User: The target is a HicB-like antitoxin of toxin-antitoxin system domain-containing protein, from Bacteria.
Target: MAEPFPYRIVIRWSDEDSSYIAEVPELPGCMADGPTPEAATKEAKKAAQLWIEVAKKEKREIPEPIDKRRYSGKFVVRVPPELHRELDFEAKSQKVSLNRLVTLKLAS
Starting nanobody, numbered straight along its chain: EVQLVESGGGVVQPGGSLRLSCVASRITFKIYMMAWYRQTPGNQRDWLATILRSGDSLYADSVKGRFTVSRDNAKNTVYLQMNSLRPEDTALYYCRDGTGDYWGQGTLVTVSS

Modelled complex:
């Protein structure tokens, strides 16, 4: 039975390499390629298994898959005071909370 | 399809040095990590060192400080510089591609007094 692969794989075409490049962002430096997106994905899973094998032998922390991490939905950012003022005015003019306005802008 | 060819093995006295090379037939060599292993008769292949695409390197405790892995992406080649060699370093040395599927045929290193 195939082992589940919990990490994200990001695929792009590379003109330089004439190949699809697959990267596993949670595992720094873990990349592979292939002539199709499917082949690149298959090779990236193999590269990830080897990456993790080496990390275990070096007793390095294995990054937790991002989809298994718990997120509260709360975080803090610092913005220029002028942007803060503009967002507040816009939220009031549109009759929405600042949180709602910012959420819409981040999701776009 | 990946082909890996190791070279540079030989006979050396304890305390000596040797530099192994592994040439890879992979046009996208630069994006893959590469690794060195060794094997003595009757045993599993032991991991020694890995070099990432960035050039950062990782080492098994048994060789840390004595062996150095490096790469030349223009030549599709990974190297293993072995210093302060000991009789227990006698083994068949293999390179392994970044997917884990492909091995070279190996190059023999013999360290004898």
């Amino acid at each position: 039975m195939a082992e589940p692969f919990p990490y994200r794989i990001v695929i792009r075409w590379s003109d330089e390499d004439s190949s699809y490049i697959a990267e596993v962002p949670e595992l720094p430096g873990c990349m592979a390629d292939g002539p199709t997106p499917e082949a690149a994905t298959k090779e990236a899973k193999k590269a990830a298994q080897l990456w993790i094998e080496v990390a275990k032998k070096e007793k390095r922390e294995i990054p937790e898959p991002i989809d298994k991490r718990r997120y509260s939905g709360k975080f803090v950012v610092r913005v220029p005071p002028e942007l803060h003022r503009e967002l507040d005015f816009e939220a009031k003019s549109q009759k929405v909370s600042l949180n709602r306005l910012v959420t819409l802008k981040l999701a776009s | 399809e990946v082909q890996l060819v190791e070279s540079g093995g030989g006979v050396v006295q304890p305390g000596g040095s040797l530099r192994l090379s592994c040439v890879a037939s992979r046009i996208t060599f630069k994006i893959y990590m590469m690794a060195w292993y060794r094997q003595t008769p009757g045993n599993q292949r032991d991991w020694l060192a890995t070099i990432l695409r960035s050039g950062d390197s990782l080492y098994a405790d048994s060789v840390k400080g004595r062996f150095t892995v490096s790469r030349d992406n223009a030549k599709n080649t990974v190297y293993l510089q072995m210093n302060s060699l000991r009789p227990e370093d006698t083994a068949l040395y293999y390179c392994r591609d970044g997917t884990g599927d492909y091995w070279g045929q190996g190059t023999l290193v013999t360290v004898s007094s």
Structures and outcomes alike are computed here, read from how a model rates each interface, and none is measured. I'm deciding whether to order the K30R, T99F mutant. Is it expected to bind better or worse than the starting design?

Model: In the starting design, K30 in the first binding loop (CDR1) forms salt bridges with the target's E16 and D17. T99 in CDR3 packs against the target's E43 and K46. The prediction for the pair is worse, by a wide margin. The model finds no placement it trusts, so no new contacts can be read. R30 keeps the positive charge, so the large, greasy F99 beside two charged residues is a plausible culprit, but the pair doesn't separate them.

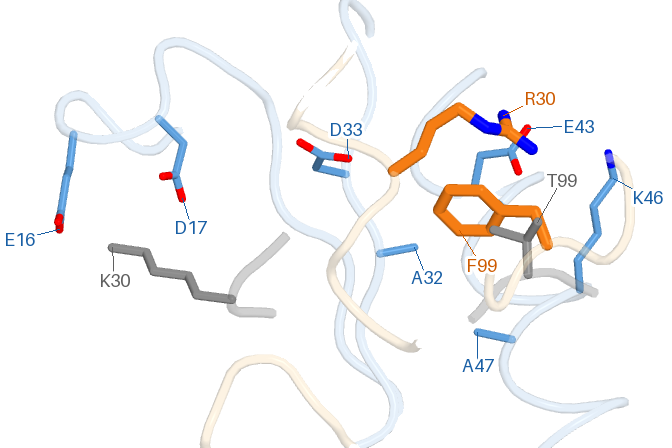
K30R and T99F, with the old side chains in gray, the new ones in orange and the target's E16, D17, A32, D33, E43, K46 and A47 in blue. Each close-up shows one of several predicted models, with close polar atoms joined by dashes; the discussion ignores those that don't recur across predictions.

User: The starting design remains the current lead, then. Could you check whether L58A with T99S is predicted to give the target a stronger partner?

Model: L58, in CDR2, packs on the target's V54, E58 and R60, and T99 is the CDR3 residue resting on E43 and K46. No, the mutant is predicted to be a much weaker partner. Its pose is too uncertain to show what A58 or S99 would touch. A likely factor is that alanine offers neither leucine's greasy bulk nor a polar group for E58, though S99 may share the blame.

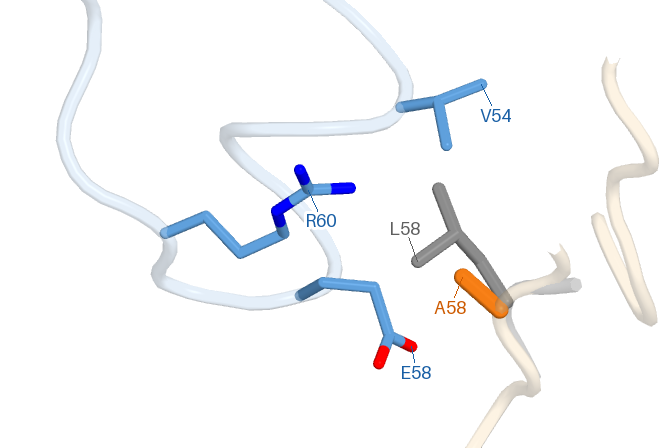
L58A laid onto the earlier design's pose, with the target's V54, E58 and R60.

User: How would you describe the predicted impact of I31P plus G100Q on binding?

Model: I31 is a CDR1 residue packed among the target's I21, M31, A32 and D33, while G100 in CDR3 only grazes L50. The impact is negative, most likely, and large. The model can't seat this mutant reliably. Proline stiffens the backbone, which may stop CDR1 from keeping its shape, and Q100 adds a side chain where there was none. Either could be responsible.

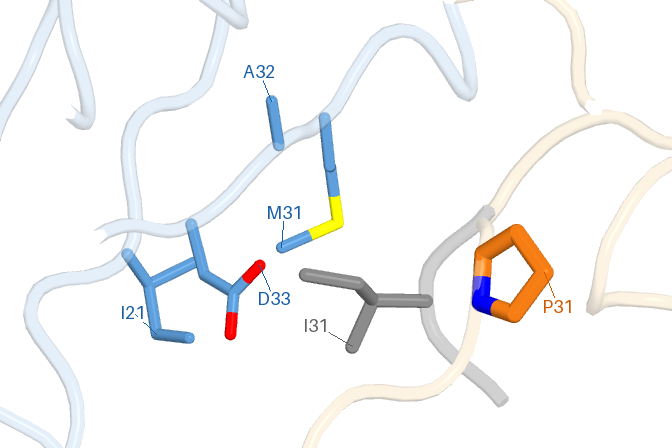
I31P laid onto the earlier design's pose, with the target's I21, M31, A32 and D33.

User: The lead is unchanged. I'm curious whether I31L together with D101Y is predicted to hold the target more firmly.

Model: I31 sits in that same patch of I21, M31, A32 and D33. D101, in CDR3, packs on the target's K46 and forms a salt bridge with it, although the like-charged E43 is also close. No, the target is predicted to be held less firmly. The drop is plain, and the new contacts can't be read with confidence. Tyrosine carries no charge to pair with K46, which may explain the loss, but I31L could contribute.

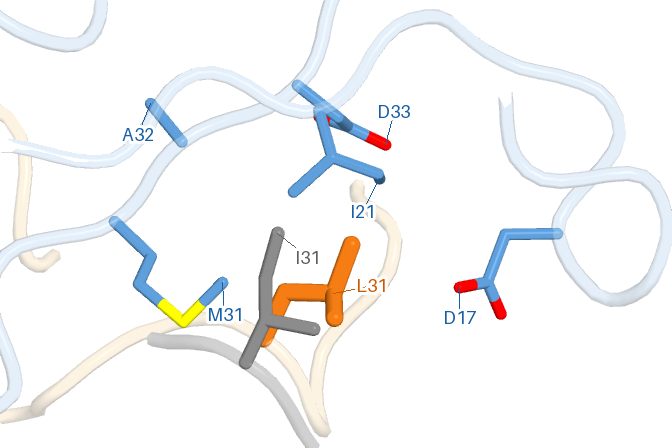
I31L beside the target's D17, I21, M31, A32 and D33.

User: What is the expected binding outcome of Y32R and G98D?

Model: Y32, in CDR1, packs on the target's A32 and D33, and its side chain hydrogen-bonds to both the backbone and the side chain of D33. G98, in CDR3, just brushes A47 and L50. The expected outcome is strongly diminished binding. No dependable pose emerges. R32 could still attract D33, so charge alone doesn't explain the result. D98 would bring an acid up to two greasy residues, a possible cause that this pairing can't isolate.

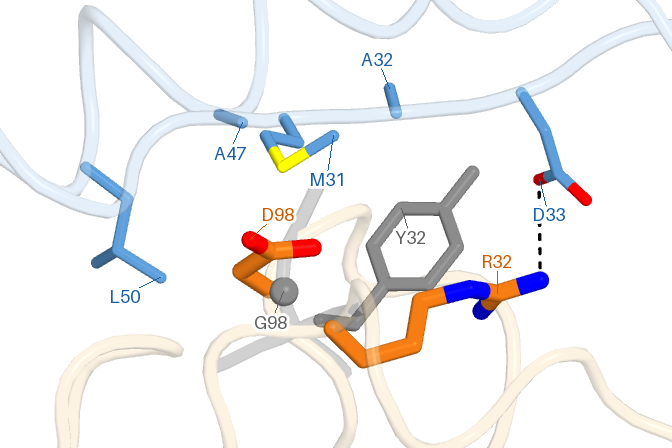
Y32R and G98D, with the target's M31, A32, D33, A47 and L50.

User: Now a single replacement on the same lead: T50D. Is binding predicted to be gained or reduced?

Model: T50, in CDR2, packs on V54 of the target's helix. Binding is reduced, according to the prediction, by a plain margin. The model is unsure where D50 would settle. With only one change, the loss belongs to this position, and the likely reason is that a charged acid suits greasy V54 poorly.

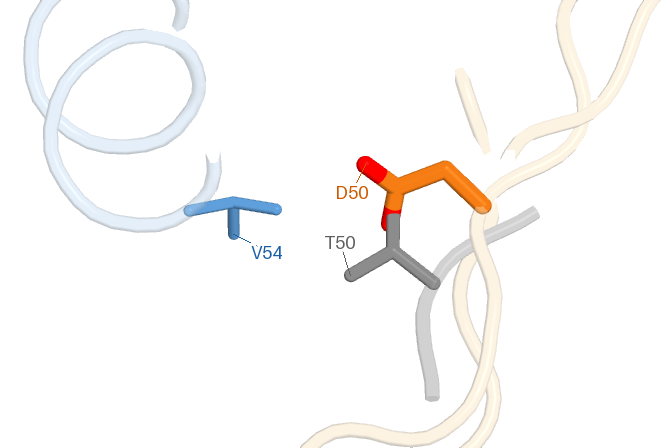
T50D beside the target's V54.

User: If I were choosing between L58R and the current lead, which would be expected to bind better?

Model: L58 is the CDR2 residue that packs on the target's V54, E58 and R60. The lead would: the L58R mutant is predicted to bind much worse. Its placement isn't trustworthy enough to list contacts. An arginine might seem a natural partner for E58, but it would also bring positive charge towards R60 and give up leucine's greasy fit with V54. That is a reasonable inference, not something the pose shows.

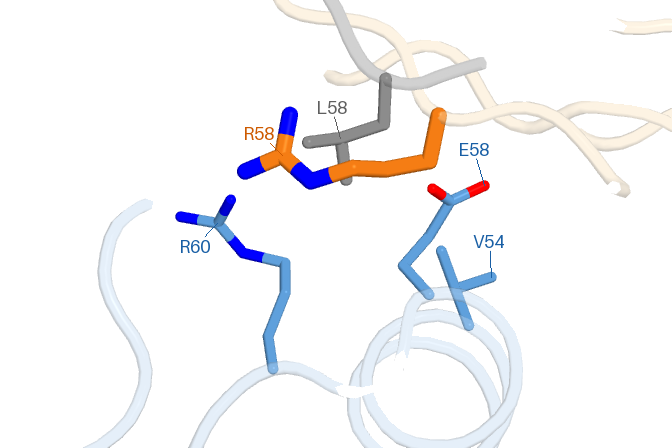
L58R beside the target's V54, E58 and R60.

User: Is Y32I with R53L predicted to make a stronger partner for the target?

Model: Y32 packs on A32 and D33 and hydrogen-bonds to D33. R53, in CDR2, packs on the target's G29 and M31. No, this is predicted to be a far weaker partner, and the model cannot place it with any certainty. An isoleucine side chain can't make hydrogen bonds, so losing those to D33 may well matter. The share due to R53L remains unknown.

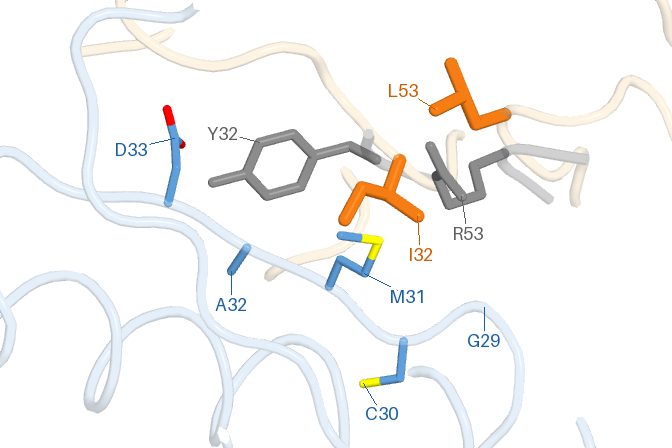
Y32I and R53L laid onto the earlier design's pose, with the target's G29, C30, M31, A32 and D33.

User: The lead still stands. What impact would R26K and T28Y be expected to have?

Model: Both residues are in CDR1. R26 forms a salt bridge with the target's D33, while T28 hydrogen-bonds to D33 and packs on it and D17. The impact is negative, most likely, and severe. Nothing firm can be said about the new contacts. K26 keeps the positive charge, so the much larger Y28 is the more obvious suspect, though the two changes aren't separated.

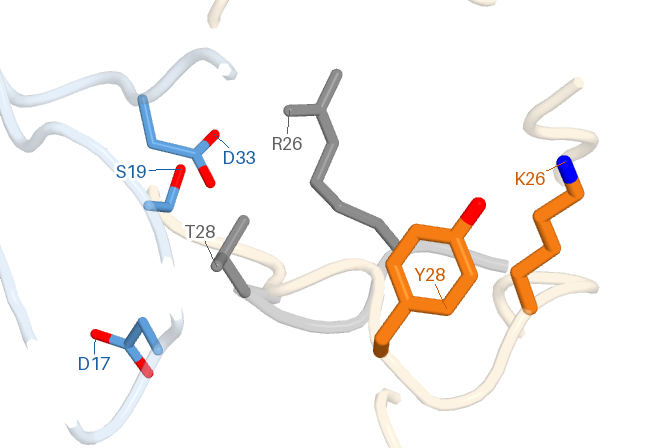
T28Y and R26K laid onto the earlier design's pose, with the target's D17, S19 and D33.

User: Is Y59E predicted to grip the target more firmly than the current lead does?

Model: Y59, in CDR2, makes only slight contact with the target's E58. No, the predicted grip is just as firm, so the lead doesn't change. E59 also makes only slight contact with E58. Nearby, the binder's K64 loses its salt bridge with E58, W47 no longer packs on K57, and L58 no longer packs on V54. A residue that touches so little may have little to lose, but the contacts don't explain why those neighboring losses carry no visible cost.

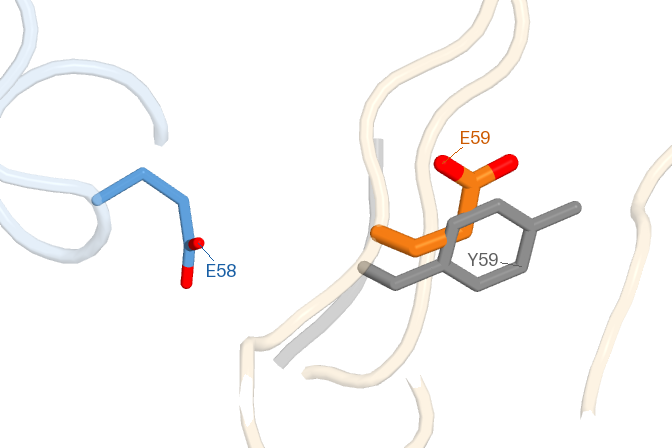
Y59E beside the target's E58.

User: What outcome is expected for T28S with T99S?

Model: T28 packs on D17 and D33 and hydrogen-bonds to D33, and T99 packs on E43 and K46. Diminished binding is the prediction, by a plain margin, with no pose solid enough to interpret. Serine keeps threonine's hydroxyl but drops a methyl group, so a little lost packing at one or both sites is a fair guess.

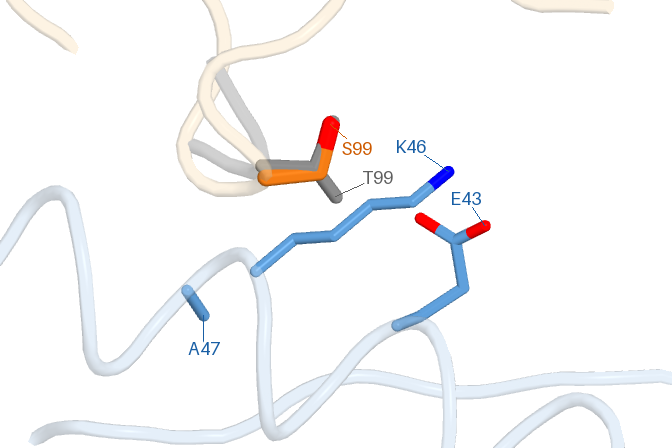
T99S beside the target's E43, K46 and A47.

User: Take R53Y alone, on the same lead. Is binding predicted to be gained or reduced?

Model: R53 is the CDR2 residue packed on the target's G29 and M31. Binding is gained, by a plain margin in the prediction. Y53 packs on the same two residues, while R26 elsewhere in the binder loses its salt bridge with D33. An aromatic ring probably suits greasy M31 better than a charged chain does, enough to outweigh that loss. R53Y is carried forward.

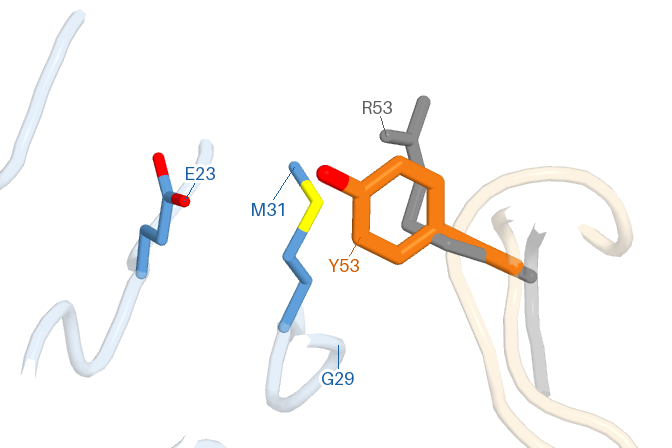
R53Y with the target's E23, G29 and M31.

User: With Y53 in the current lead, is a G100Y, D101E mutant expected to do better or worse?

Model: G100 makes only passing contact with the target's L50. D101 has its salt bridge with K46 and lies near the like-charged E43. The mutant is expected to do worse, by a large margin, and the model offers no reliable arrangement. E101 keeps the negative charge, so the bulk of Y100 where glycine had no side chain is a likely problem. The longer acid could matter too.

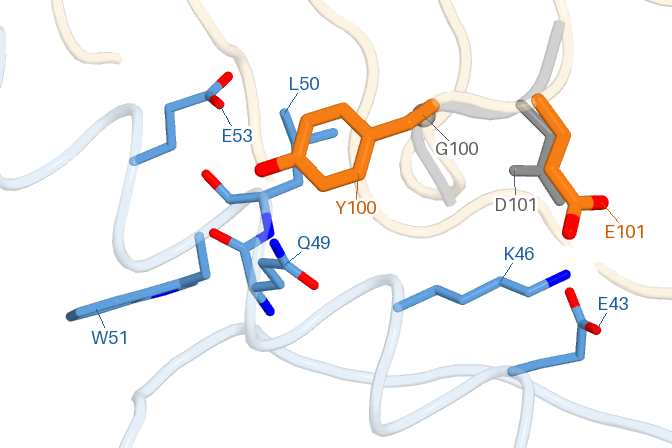
G100Y and D101E laid onto the earlier design's pose, with the target's E43, K46, Q49, L50, W51 and E53.

User: Are S57T and L58F together predicted to give the target a stronger partner than the Y53 lead?

Model: S57, in CDR2, has no steady contact with the target, and L58 in this lead packs on E58 and R60. Yes, a stronger partner is predicted, by a plain margin. T57 still has no steady contact, and F58 packs on the same two residues. R96 in CDR3 now packs on the target's L50 as well, while a hydrogen bond from Y59's backbone to E58 disappears. The added packing by R96 may help, but neither replacement can be credited singly. Both join Y53 in the lead.

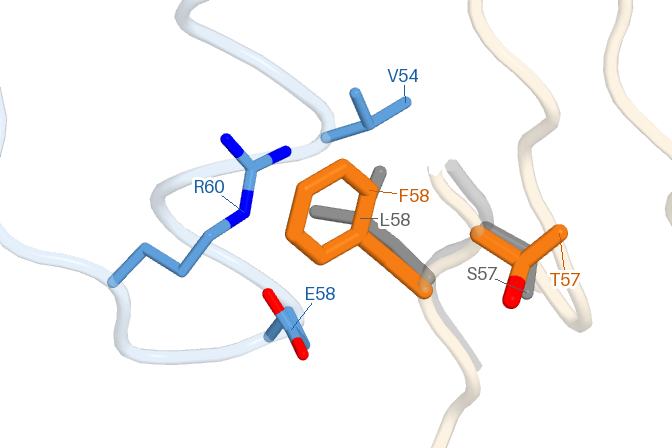
L58F and S57T, with the target's V54, E58 and R60.

User: On that lead, how would K30R with F58T be expected to affect binding?

Model: K30 forms salt bridges with E16 and D17, and F58 packs on E58 and R60. The effect is positive, most likely, and plain in size. R30 keeps both salt bridges, though it comes close to the like-charged R12. T58 packs on E58 and gains a hydrogen bond to it. That polar link is a likely source of the improvement, but K30R may contribute. The lead now carries R30, Y53, T57 and T58.

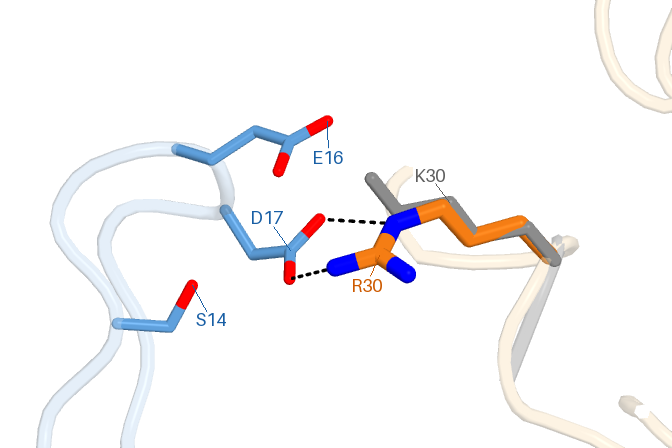
K30R with the target's S14, E16 and D17.

User: Are I31M and T99Y predicted to make this lead hold the target more firmly?

Model: I31 packs on I21, M31, A32 and D33. T99 now packs on K46 alone. No, the hold is predicted to be far less firm, and the model has no convincing pose to offer. Methionine at 31 would still be greasy, so a bulky Y99 crowding K46 is one possibility. The contacts can't settle it.

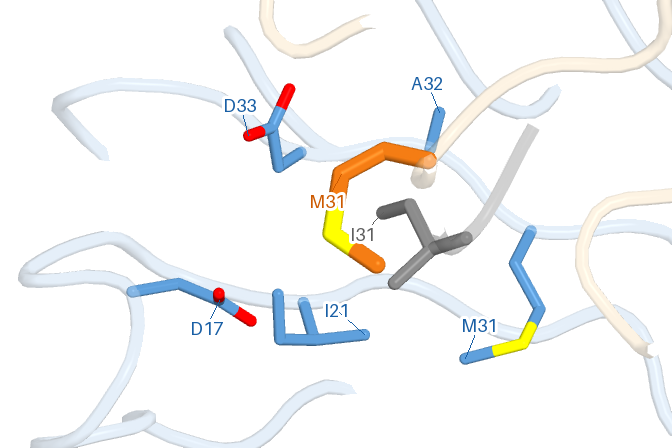
I31M in the binder, with the target's D17, I21, M31, A32 and D33.

User: What is expected from R30K and T58R?

Model: R30 holds salt bridges with E16 and D17, and T58 packs on and hydrogen-bonds to E58. Much diminished binding is the prediction, without a pose that can be trusted. K30 should still be able to pair with those acids, so R58 is the likelier trouble. As with L58R, it would bring positive charge towards the target's R60. The pairing leaves some doubt.

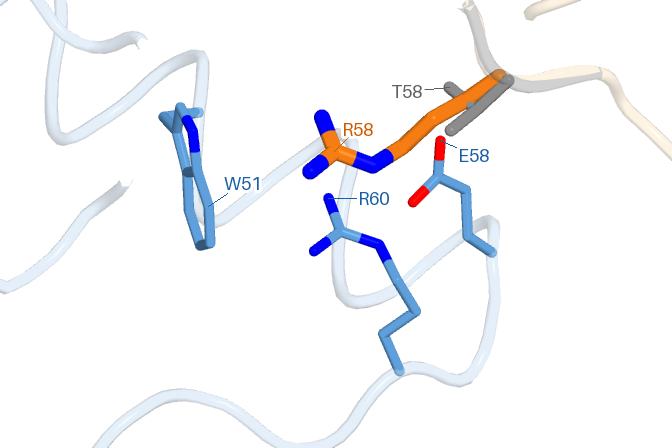
T58R laid onto the earlier design's pose, with the target's W51, E58 and R60.

User: And T58V by itself: is binding predicted to be gained or reduced?

Model: T58 both packs on E58 and hydrogen-bonds to it. Binding is reduced, by a plain margin in the prediction. V58 still packs on E58, but the hydrogen bond is gone. Valine is close to threonine in size and lacks its hydroxyl, so the missing polar link is the likely reason.

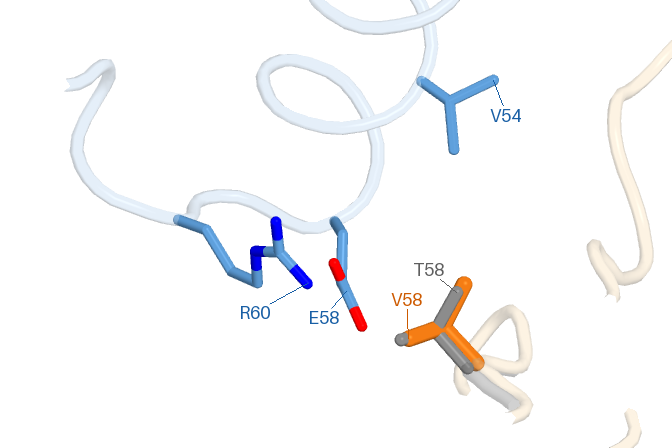
T58V with the target's V54, E58 and R60.

User: Which design comes out best overall, and how does it compare with the start?

Model: The best is the lead carrying K30R, R53Y, S57T and L58T, predicted to bind far better than the starting nanobody.
Best design: EVQLVESGGGVVQPGGSLRLSCVASRITFRIYMMAWYRQTPGNQRDWLATILYSGDTTYADSVKGRFTVSRDNAKNTVYLQMNSLRPEDTALYYCRDGTGDYWGQGTLVTVSS

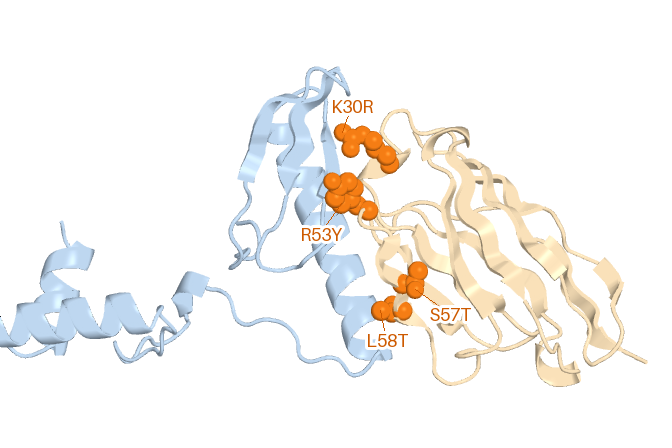
The whole complex, with the target in pale blue, the binder in pale orange and the side chains that differ from the start as orange spheres.

User: So what does this target want from a binder?

Model: The predictions favor a CDR1 that meets the target's acids and the greasy strand beside them. Position 30 wants a positive charge for E16 and D17. Both lysine and arginine make those salt bridges, and arginine appears in the best design, though its own benefit was never isolated. Position 28 seems to want a small polar residue near D17 and D33, and position 32 a tyrosine that can pack and hydrogen-bond at D33. Isoleucine at 31 fills the patch formed by I21, M31, A32 and D33. Proline, leucine and methionine there all came with losses, but always alongside a second change.

In CDR2, the clearest lesson is at 53, where tyrosine alone beats arginine against G29 and M31. Position 58 favors a small side chain that can hydrogen-bond to E58. Valine alone loses ground to threonine, and arginine alone does badly against leucine, though phenylalanine did appear in an improving pair. Keep an acid out of position 50, which faces V54. Position 59 tolerates a switch from tyrosine to glutamate.

In CDR3, R96 pairs with E53 and packs on L50, and D101 pairs with K46. R96 was never varied, and D101 only in combination, so keeping both is the cautious choice. The same caution applies to T99 beside K46, where phenylalanine, serine and tyrosine all appear in losing pairs, and to the glycines at 98 and 100, where added side chains do too. Overall, the predictions favor matching charge with opposite charge, putting an aromatic ring on M31, and avoiding bulk or misplaced charge where the fit is already close.